# Reading an antibody interface with E. coli acyl carrier protein

Target, acyl carrier protein from Escherichia coli: MVNREIVMDYILSCLQDLVENGVEIKPDSDLVNDLGLESIKVMDLLMMLEYRFDISIPINILLDVKTPAQLMETLLPWLENK

Starting antibody Fv: VH: EVKLEESGGGLVQPGGSMKLSCAASGFKSNFNLMDWVRQSPEKGLEWVAEIQQGKKGIAIHYAESVKGRFTVSRDDSKSSVYLQMNSLRAEDTGIYYCSGEFFEYWGQGTLVTVSA VL: QVVLTQSPGIMSASPGEKVTITCSASSSVSYVYWFQQKPGTSPKLWIYSTSNLASGVPARFRGSGSGTSYSLTISRMEAEDAATYYCQQSSPKTTTFGGGTKLEIK

The two are predicted to dock like this:
């Protein structure tokens, strides 16, 4: 069953692949300011999530997302509708 | 309830081939992600492969030790996942498990013995 | 790829003793899962997302850690806790298990 913890774990594992080695990744890390992700890498993250959870994520629901925790919270309603 | 059941194991000589099956039954949710994990006394648990299939397409990943020799596939009409193993080596000997739902469900395993 | 190193490889504990098993990652990771396995049975998900006990796991178990250092702790060893414990972590393309820690009852 997909739950908050599994979603968060996957987001963090994707960030582990996308972020420079040695950078600490926390649920409250700012994707841009703390983790250094540029918009192309954020789009890569979104594609990985769409693929893993078999969903289509409209970009507009992500306009205010700055952290992995915010991303997880924003995605949960889309996963519950599956 | 959800059940995963592996089959197809047995004795095979080095260089031989074998195909394992994993039948999923009793589930109410879609098994989008399935994994093969093997176990030997020497190495413990060792991840072998994953297969994810959904509307966005298919994603398949292999452990480096089996890449090029093993192929994972699925048949959704039979709720089954398969592991085709070619060019088998002694170090491939072990119990092969299928696992689903982020390792929450495990089958009982099927023994593969690669020996001359 | 991330390598998970468990320590110790084998240990014994008397009933009532506190047990700590460690899992060391070759580079920083954000979480580990733990699995319990008894002889002749399949692995069972025991602790997920570092610190959450799976359904049916006794409250004496605890998971903790961050970065490169994670642990599984049993506050008071029970005979039924004798098993092999594996830590596990995944990236989007690979999954890695630790080598296991065999925990025996004295």
């Amino acid at each position: 069953m997909v739950n908050r913890e599994i979603v968060m774990d996957y987001i963090l594992s994707c960030l582990q692949d996308l972020v420079e080695n040695g950078v600490e990744i926390k649920p409250d890390s700012d994707l841009v300011n703390d983790l250094g992700l540029e918009s192309i890498k954020v789009m890569d993250l979104l594609m990985m999530l769409e693929y893993r959870f078999d969903i289509s994520i409209p970009i507009n629901i992500l306009l205010d997302v700055k952290t992995p925790a915010q991303l997880m919270e924003t995605l949960l309603p889309w996963l519950e509708n599956k | 309830e959800v059940k995963l059941e592996e089959s197809g194991g047995g004795l095979v000589q080095p260089g031989g081939s074998m195909k394992l099956s994993c039948a999923a039954s009793g589930f109410k949710s879609n098994f989008n992600l399935m994994d093969w994990v093997r176990q030997s006394p020497e190495k413990g648990l060792e991840w072998v492969a994953e297969i994810q299939q959904g509307k966005k397409g298919i994603a398949i990943h292999y452990a480096e030790s089996v890449k090029g020799r093993f192929t994972v596939s699925r048949d959704d009409s039979k709720s089954s996942v398969y592991l085709q193993m070619n060019s088998l080596r002694a170090e491939d000997t072990g119990i092969y498990y299928c696992s689903g739902e982020f390792f929450e469900y495990w089958g009982q395993g099927t023994l593969v013995t690669v020996s001359a | 790829q991330v390598v998970l190193t468990q320590s110790p490889g084998i240990m014994s504990a008397s009933p009532g003793e506190k047990v700590t098993i460690t899992c060391s990652a070759s580079s920083s990771v954000s979480y580990v899962y733990w699995f319990q396995q008894k002889p002749g049975t399949s692995p069972k998900l025991w602790i997920y997302s570092t610190s959450n006990l799976a359904s049916g796991v006794p409250a004496r178990f605890r998971g903790s850690g961050s970065g490169t250092s994670y642990s599984l702790t049993i506050s008071r060893m029970e005979a039924e806790d004798a098993a092999t414990y594996y830590c596990q972590q995944s990236s989007p393309k690979t999954t890695t298990f630790g080598g296991g820690t065999k925990l025996e009852i004295k």

The site has two neighboring parts. The light chain faces a helix running through target E5, D9, S13 and D17. The heavy chain mostly faces a helix end and loop from target E50 to S56, and also reaches the N-terminus. Numbering is sequential along each chain, so it may differ from standard antibody schemes.

All structures and binding effects here are computed, and none are measured. Each variant is built on the current lead, initially the starting Fv, and compared with it.

## 1. Heavy K55R, light S91R

The modeled complex suggests that heavy K55R with light S91R loosens binding. Heavy K55 packs on target D54 and hydrogen-bonds to it through its backbone, while light S91 only grazes target S13 and D17. Arginine looks reasonable near these aspartates, but the variant has no reliable pose to explain the loss.

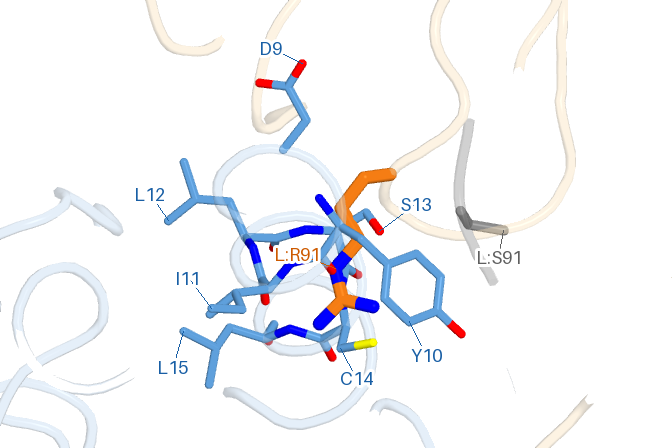
Light S91R overlaid on the earlier pose near target D9 to L15, with the old side chain gray, the new one orange and target residues blue. In every panel, a dashed line is a polar contact in that particular model; the text goes by what most predictions agree on, which may be fewer bonds.

## 2. Light Y31V, light S49P

The binder is changed by light Y31V and S49P, and a large impairment is predicted. In the lead, light Y31 packs on target D9, while light S49 hydrogen-bonds to D9 and rests against target E5. The new pose is uncertain, but valine has less reach and proline has no hydroxyl, so either could weaken the hold on D9.

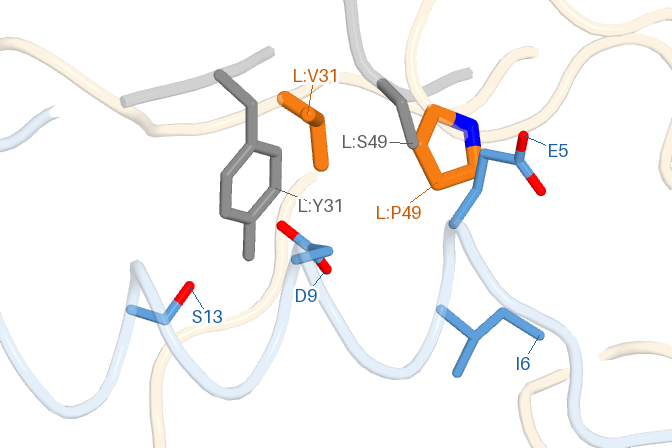
Light S49P and Y31V with target E5, I6, D9 and S13.

## 3. Light Y33I, light N52D

Prediction places light Y33I with N52D below the current lead. Light Y33 packs on target D9 and hydrogen-bonds to it, a bond isoleucine's side chain cannot make. Light N52 brushes target E5, where aspartate might bring charge repulsion. With no dependable pose, both explanations are inferences.

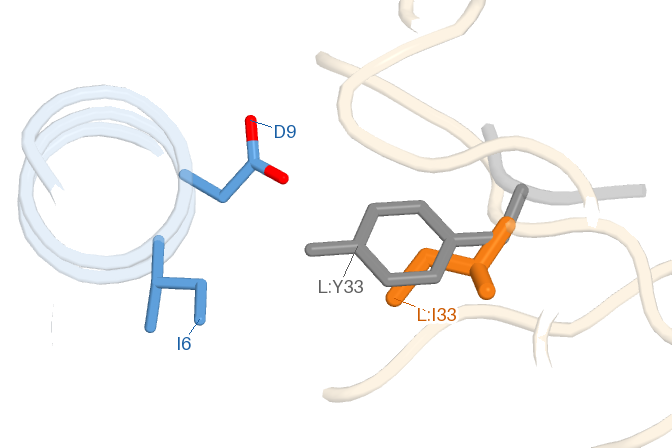
Light Y33I with target I6 and D9.

## 4. Heavy G54S

Heavy G54S modifies CDR-H2, and predicted affinity falls sharply. The glycine makes only marginal contact with target D54, and the serine variant cannot be placed with confidence. The contacts do not explain such a large effect.

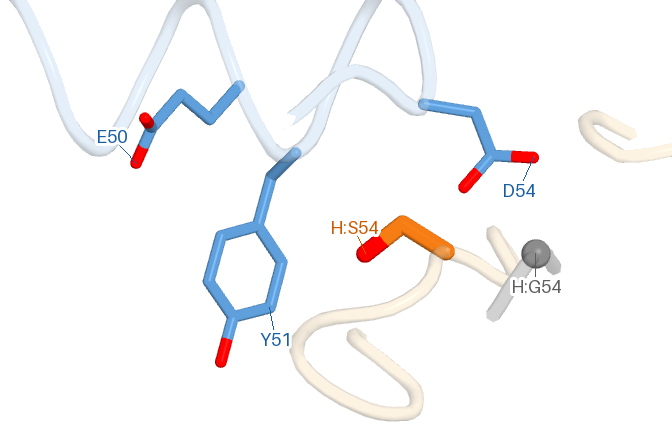
Heavy G54S with target E50, Y51 and D54.

## 5. Heavy K55R, light V29I, light S30N, light S90V

With heavy K55R and light V29I, S30N and S90V, binding is expected to increase. Heavy K55 lay close to the like charge of target K82. The arginine keeps the backbone hydrogen bond to target D54, adds a salt bridge with it and packs on target I55.

Light N30 still packs on target L12 and adds a hydrogen bond to target Q16. Light V90 makes a backbone hydrogen bond to target S13, which the serine only skimmed. In exchange, light I29 loses valine's steady contact with Q16, and heavy Q52 loses its bond to the target Y51 backbone. The new polar contacts plausibly outweigh these losses, though no single mutation can take credit. All four carry forward.

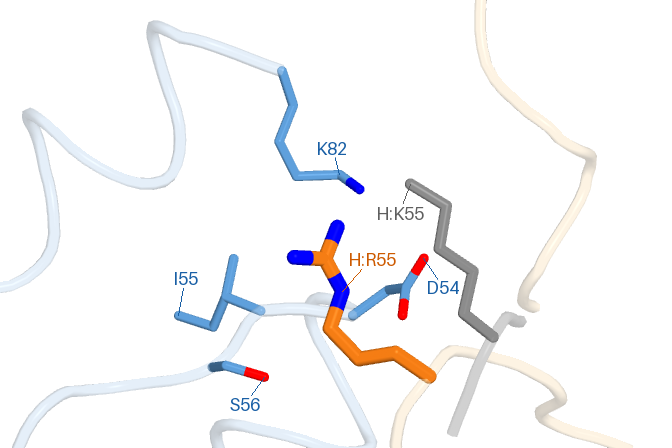
Heavy K55R with target D54, I55, S56 and K82.

## 6. Light P92I

Predicted status of light P92I: affinity greatly diminished. The CDR-L3 proline packs on target S13, C14 and D17, and the isoleucine variant has no trustworthy pose. This lone mutation suggests that hydrophobicity is not enough here. Proline's compact ring may fit the helix surface while also holding the loop in shape.

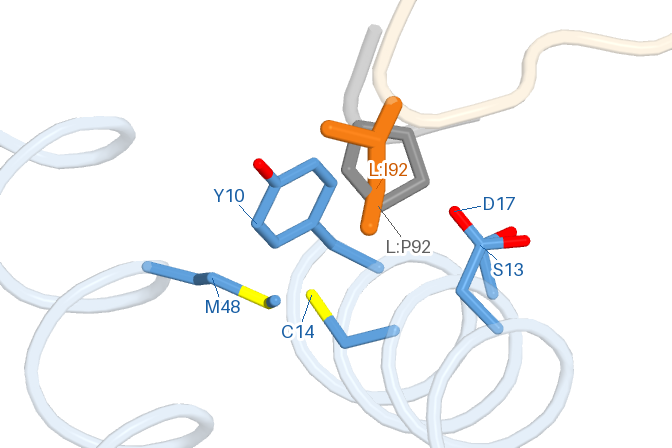
Light P92I with target Y10, S13, C14, D17 and M48.

## 7. Heavy Q52Y, heavy K56W, heavy E104M, light Y31A

Modeling suggests that heavy Q52Y, K56W and E104M with light Y31A loosen binding greatly. In the lead, heavy Q52 and E104 hydrogen-bond to the backbones of target R52 and M1, respectively. Heavy K56 forms a salt bridge with target E50, and light Y31 packs on target D9 and bonds to S13. No clear pose emerges, but replacing so many polar partners, including a matched charge, is a likely cost.

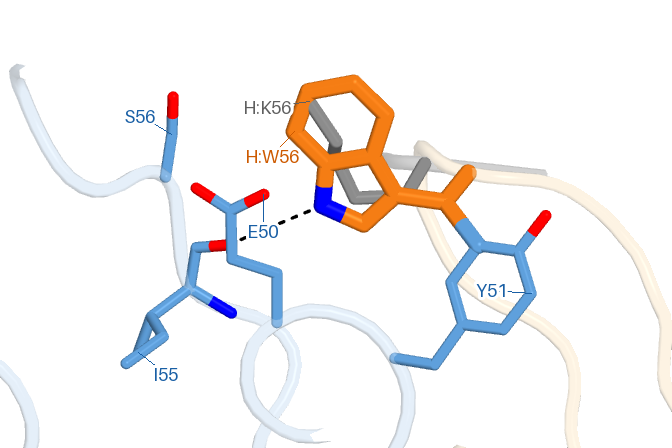
Heavy K56W with target E50, Y51, I55 and S56.

## 8. Light Y33K, light S91A

Light Y33K and S91A go in together, and the predicted result is severe impairment. Light Y33 hydrogen-bonds to target D9, whereas light S91 has only fringe contact with target Y10 and S13. Lysine could pair with D9 in principle, but the model finds no convincing arrangement. A flexible positive side chain may be a poor substitute for a rigidly placed hydroxyl.

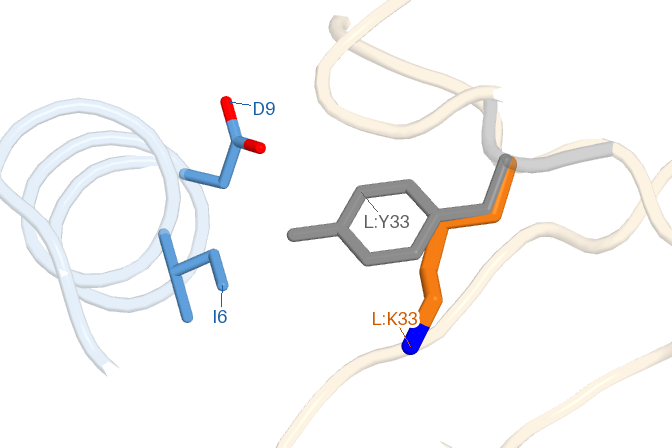
Light Y33K overlaid on the earlier pose, with target I6 and D9.

## 9. Heavy G57L, heavy F102Y, light Y48H, light S49I

Heavy G57L and F102Y with light Y48H and S49I rank far below the current lead in predicted binding. Heavy G57 grazes target Y51, and heavy F102 packs among target V2, R52 and F53. Light Y48 rests on target E5, and light S49 bonds to target D9. Isoleucine removes that hydroxyl, and leucine could crowd CDR-H2, but the unresolved pose leaves the cause open.

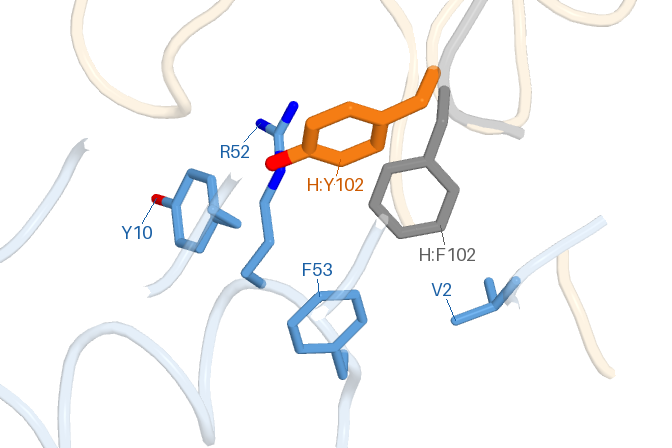
Heavy F102Y overlaid on the earlier pose, with target V2, Y10, R52 and F53.

## 10. Heavy G54S

Heavy G54S is applied to the current lead, and predicted affinity rises. Where glycine barely reached target D54, serine packs on both D54 and Y51, apparently filling a small gap. It carries forward.

The same mutation fared very badly in variant 4, so its effect depends on the background. The arginine now next door at heavy position 55 may position the loop differently, although the light chain has changed too.

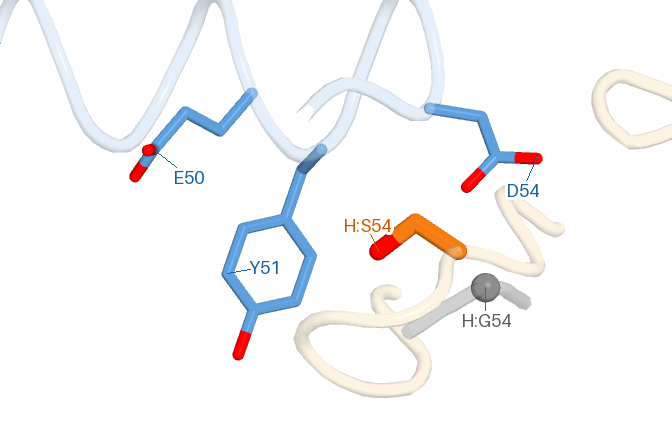
Heavy G54S with target E50, Y51 and D54.

## 11. Light Y33L, light Y48L

With light Y33L and Y48L, binding is expected to decrease steeply. Light Y33 packs on and bonds to target D9, and framework residue light Y48 lies against target E5. The variant's pose is unreliable, but leucines would offer these carboxylates shorter, purely nonpolar side chains, probably a poor match.

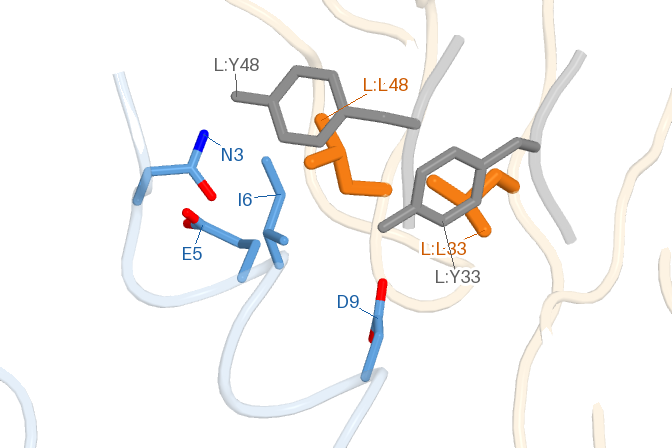
Light Y48L and Y33L with target N3, E5, I6 and D9.

## 12. Light Y31H, light S91R

Predicted status of light Y31H with S91R: affinity improved. Histidine keeps the packing on target D9 but gives up tyrosine's hydrogen bond to target S13. Light S91 hardly engaged the helix, whereas the arginine packs on target Q16 and forms a salt bridge with target D17. Elsewhere, heavy Q52 gains packing on target Y51, and the light S28 backbone bonds to Q16.

The salt bridge is an attractive explanation, but S91R was also in the weaker variant 1, so its surroundings probably matter. Both mutations carry forward.

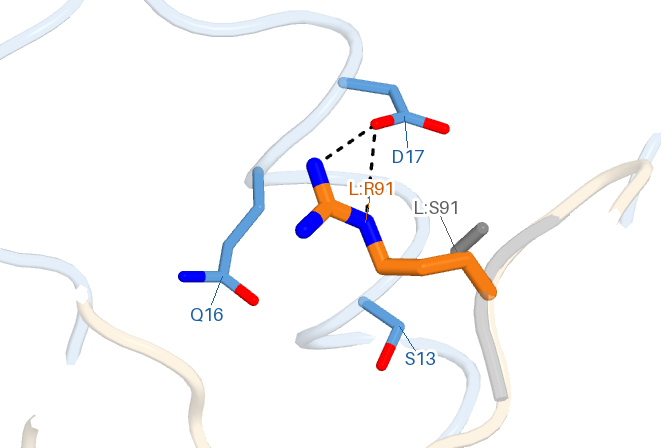
Light S91R with target S13, Q16 and D17.

## 13. Heavy N32M, heavy I58V, light I29R, light H31F

The model suggests that heavy N32M and I58V with light I29R and H31F loosen binding considerably. Methionine still packs on target D54 but loses asparagine's hydrogen bond to the target R52 backbone. Heavy V58 and light R29 remain peripheral, near target Y51 and Q16 respectively. Light F31 packs on target S13 as well as D9, while light V90 loses its packing on target Y10. The missing hydrogen bond is a reasonable suspect, though it is not isolated.

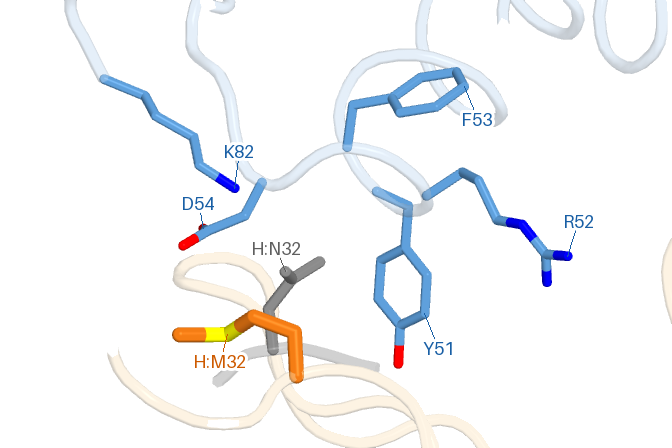
Heavy N32M with target Y51, R52, F53, D54 and K82.

## 14. Heavy G57D, light V90L

The binder takes heavy G57D and light V90L, and a large impairment is predicted. Heavy G57 just brushes target Y51, while light V90 packs on target Y10 and makes a backbone bond to S13. No pose is well supported. Replacing glycine may strain CDR-H2, or the longer leucine may displace CDR-L3.

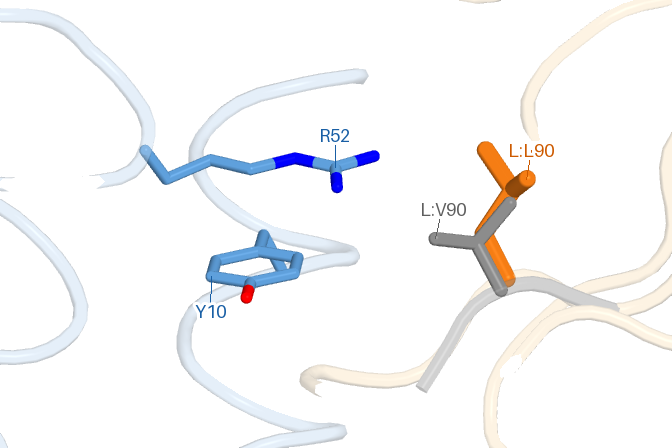
Light V90L overlaid on the earlier pose, with target Y10 and R52.

## 15. Heavy R55K, heavy E104G, light Y33V, light S49L

Prediction puts heavy R55K and E104G with light Y33V and S49L far below the current lead. Heavy R55 lies along target D54, I55 and S56, holding D54 by hydrogen bonds and a salt bridge. Heavy E104 now barely reaches target M1. Light Y33 and S49 both bond to target D9, which neither replacement side chain can do. The pose is uncertain, but both parts of the interface are probably disturbed.

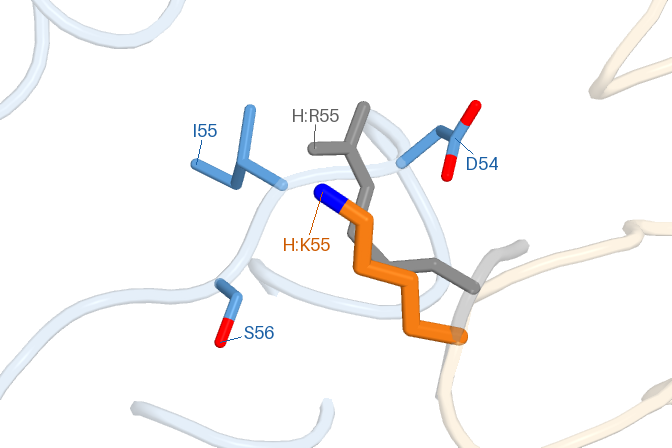
Heavy R55K overlaid on the earlier pose, with target D54, I55 and S56.

## 16. Heavy G57Q, heavy F102L

Heavy G57Q and F102L are introduced, and predicted affinity drops sharply, with no reliable pose. The phenylalanine packs among target V2, I6, R52 and F53, a space leucine may fill less well. However, this variant also replaces the glycine near target Y51, as the much weaker variants 9 and 14 did, so either mutation could be responsible.

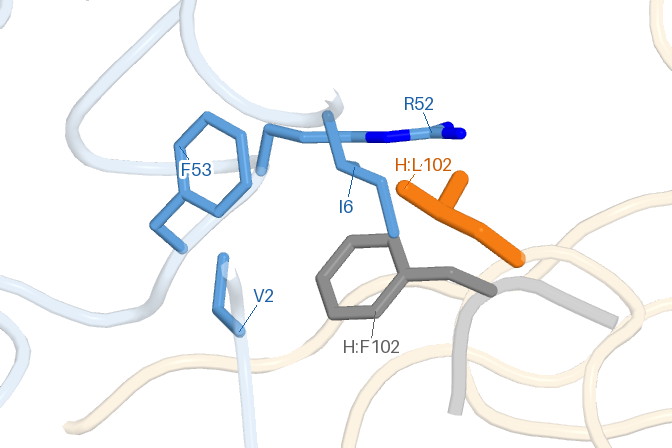
Heavy F102L overlaid on the earlier pose, with target V2, I6, R52 and F53.

## 17. Heavy F102Y, light S28V, light S49T, light V90N

With heavy F102Y and light S28V, S49T and V90N, binding is expected to decrease greatly. Tyrosine gains a hydrogen bond to the target R52 backbone but loses packing on target I6. Light V28 keeps the backbone bond to target Q16. Light T49 packs on target E5, I6 and D9 without serine's hydrogen bond to D9. Light N90 loses valine's target Y10 packing and S13 bond, although light P92 now reaches Y10.

Heavy N32 also loses its bond to the R52 backbone, and heavy R55 and K56 lose contacts with target S56. Together, these changes suggest a shifted interface whose gains do not cover its losses.

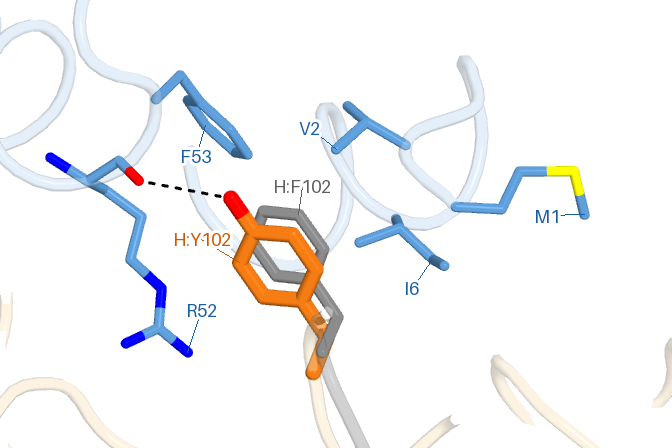
Heavy F102Y with target M1, V2, I6, R52 and F53.

## What this target wants

Variant 12 is the best overall, with a confidently modeled interface and far better predicted binding than the start. It carries heavy G54S and K55R, plus light V29I, S30N, Y31H, S90V and S91R.

Final Fv: VH: EVKLEESGGGLVQPGGSMKLSCAASGFKSNFNLMDWVRQSPEKGLEWVAEIQQSRKGIAIHYAESVKGRFTVSRDDSKSSVYLQMNSLRAEDTGIYYCSGEFFEYWGQGTLVTVSA VL: QVVLTQSPGIMSASPGEKVTITCSASSSINHVYWFQQKPGTSPKLWIYSTSNLASGVPARFRGSGSGTSYSLTISRMEAEDAATYYCQQVRPKTTTFGGGTKLEIK

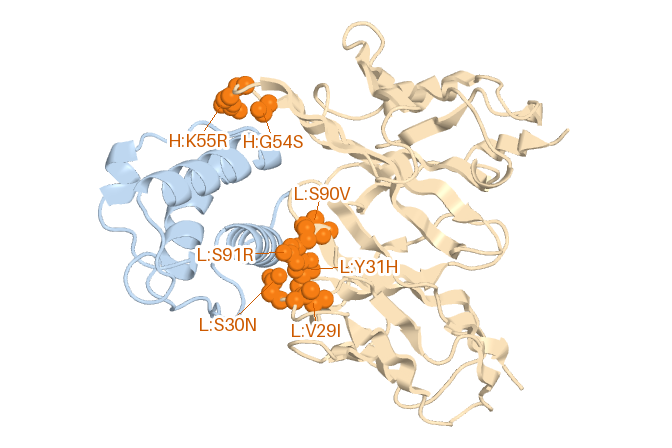
The final complex, with the target pale blue, the binder pale orange and side chains that differ from the start as orange spheres.

The predictions favor positive charges placed beside specific target carboxylates: heavy R55 at D54, heavy K56 at E50 and light R91 at D17. At target D9 they favor hydroxyl donors, light Y33 and S49, with a ring such as light H31 packed alongside. Target R52 is met by a salt bridge from heavy E50, a hydrogen bond from heavy N32 to its backbone, and packing from heavy L33, Q52 and F102.

Shape appears to matter too. The favored design has phenylalanine at heavy 102 against target V2, I6 and F53, and compact light V90 and P92 against the helix. Serine at heavy 54 is favored only in the later background.

The predictions argue against removing the hydrogen bonds to target D9, swapping light P92 for a branched residue, or replacing heavy G57. Only the proline change was tested alone, so the other warnings are less certain.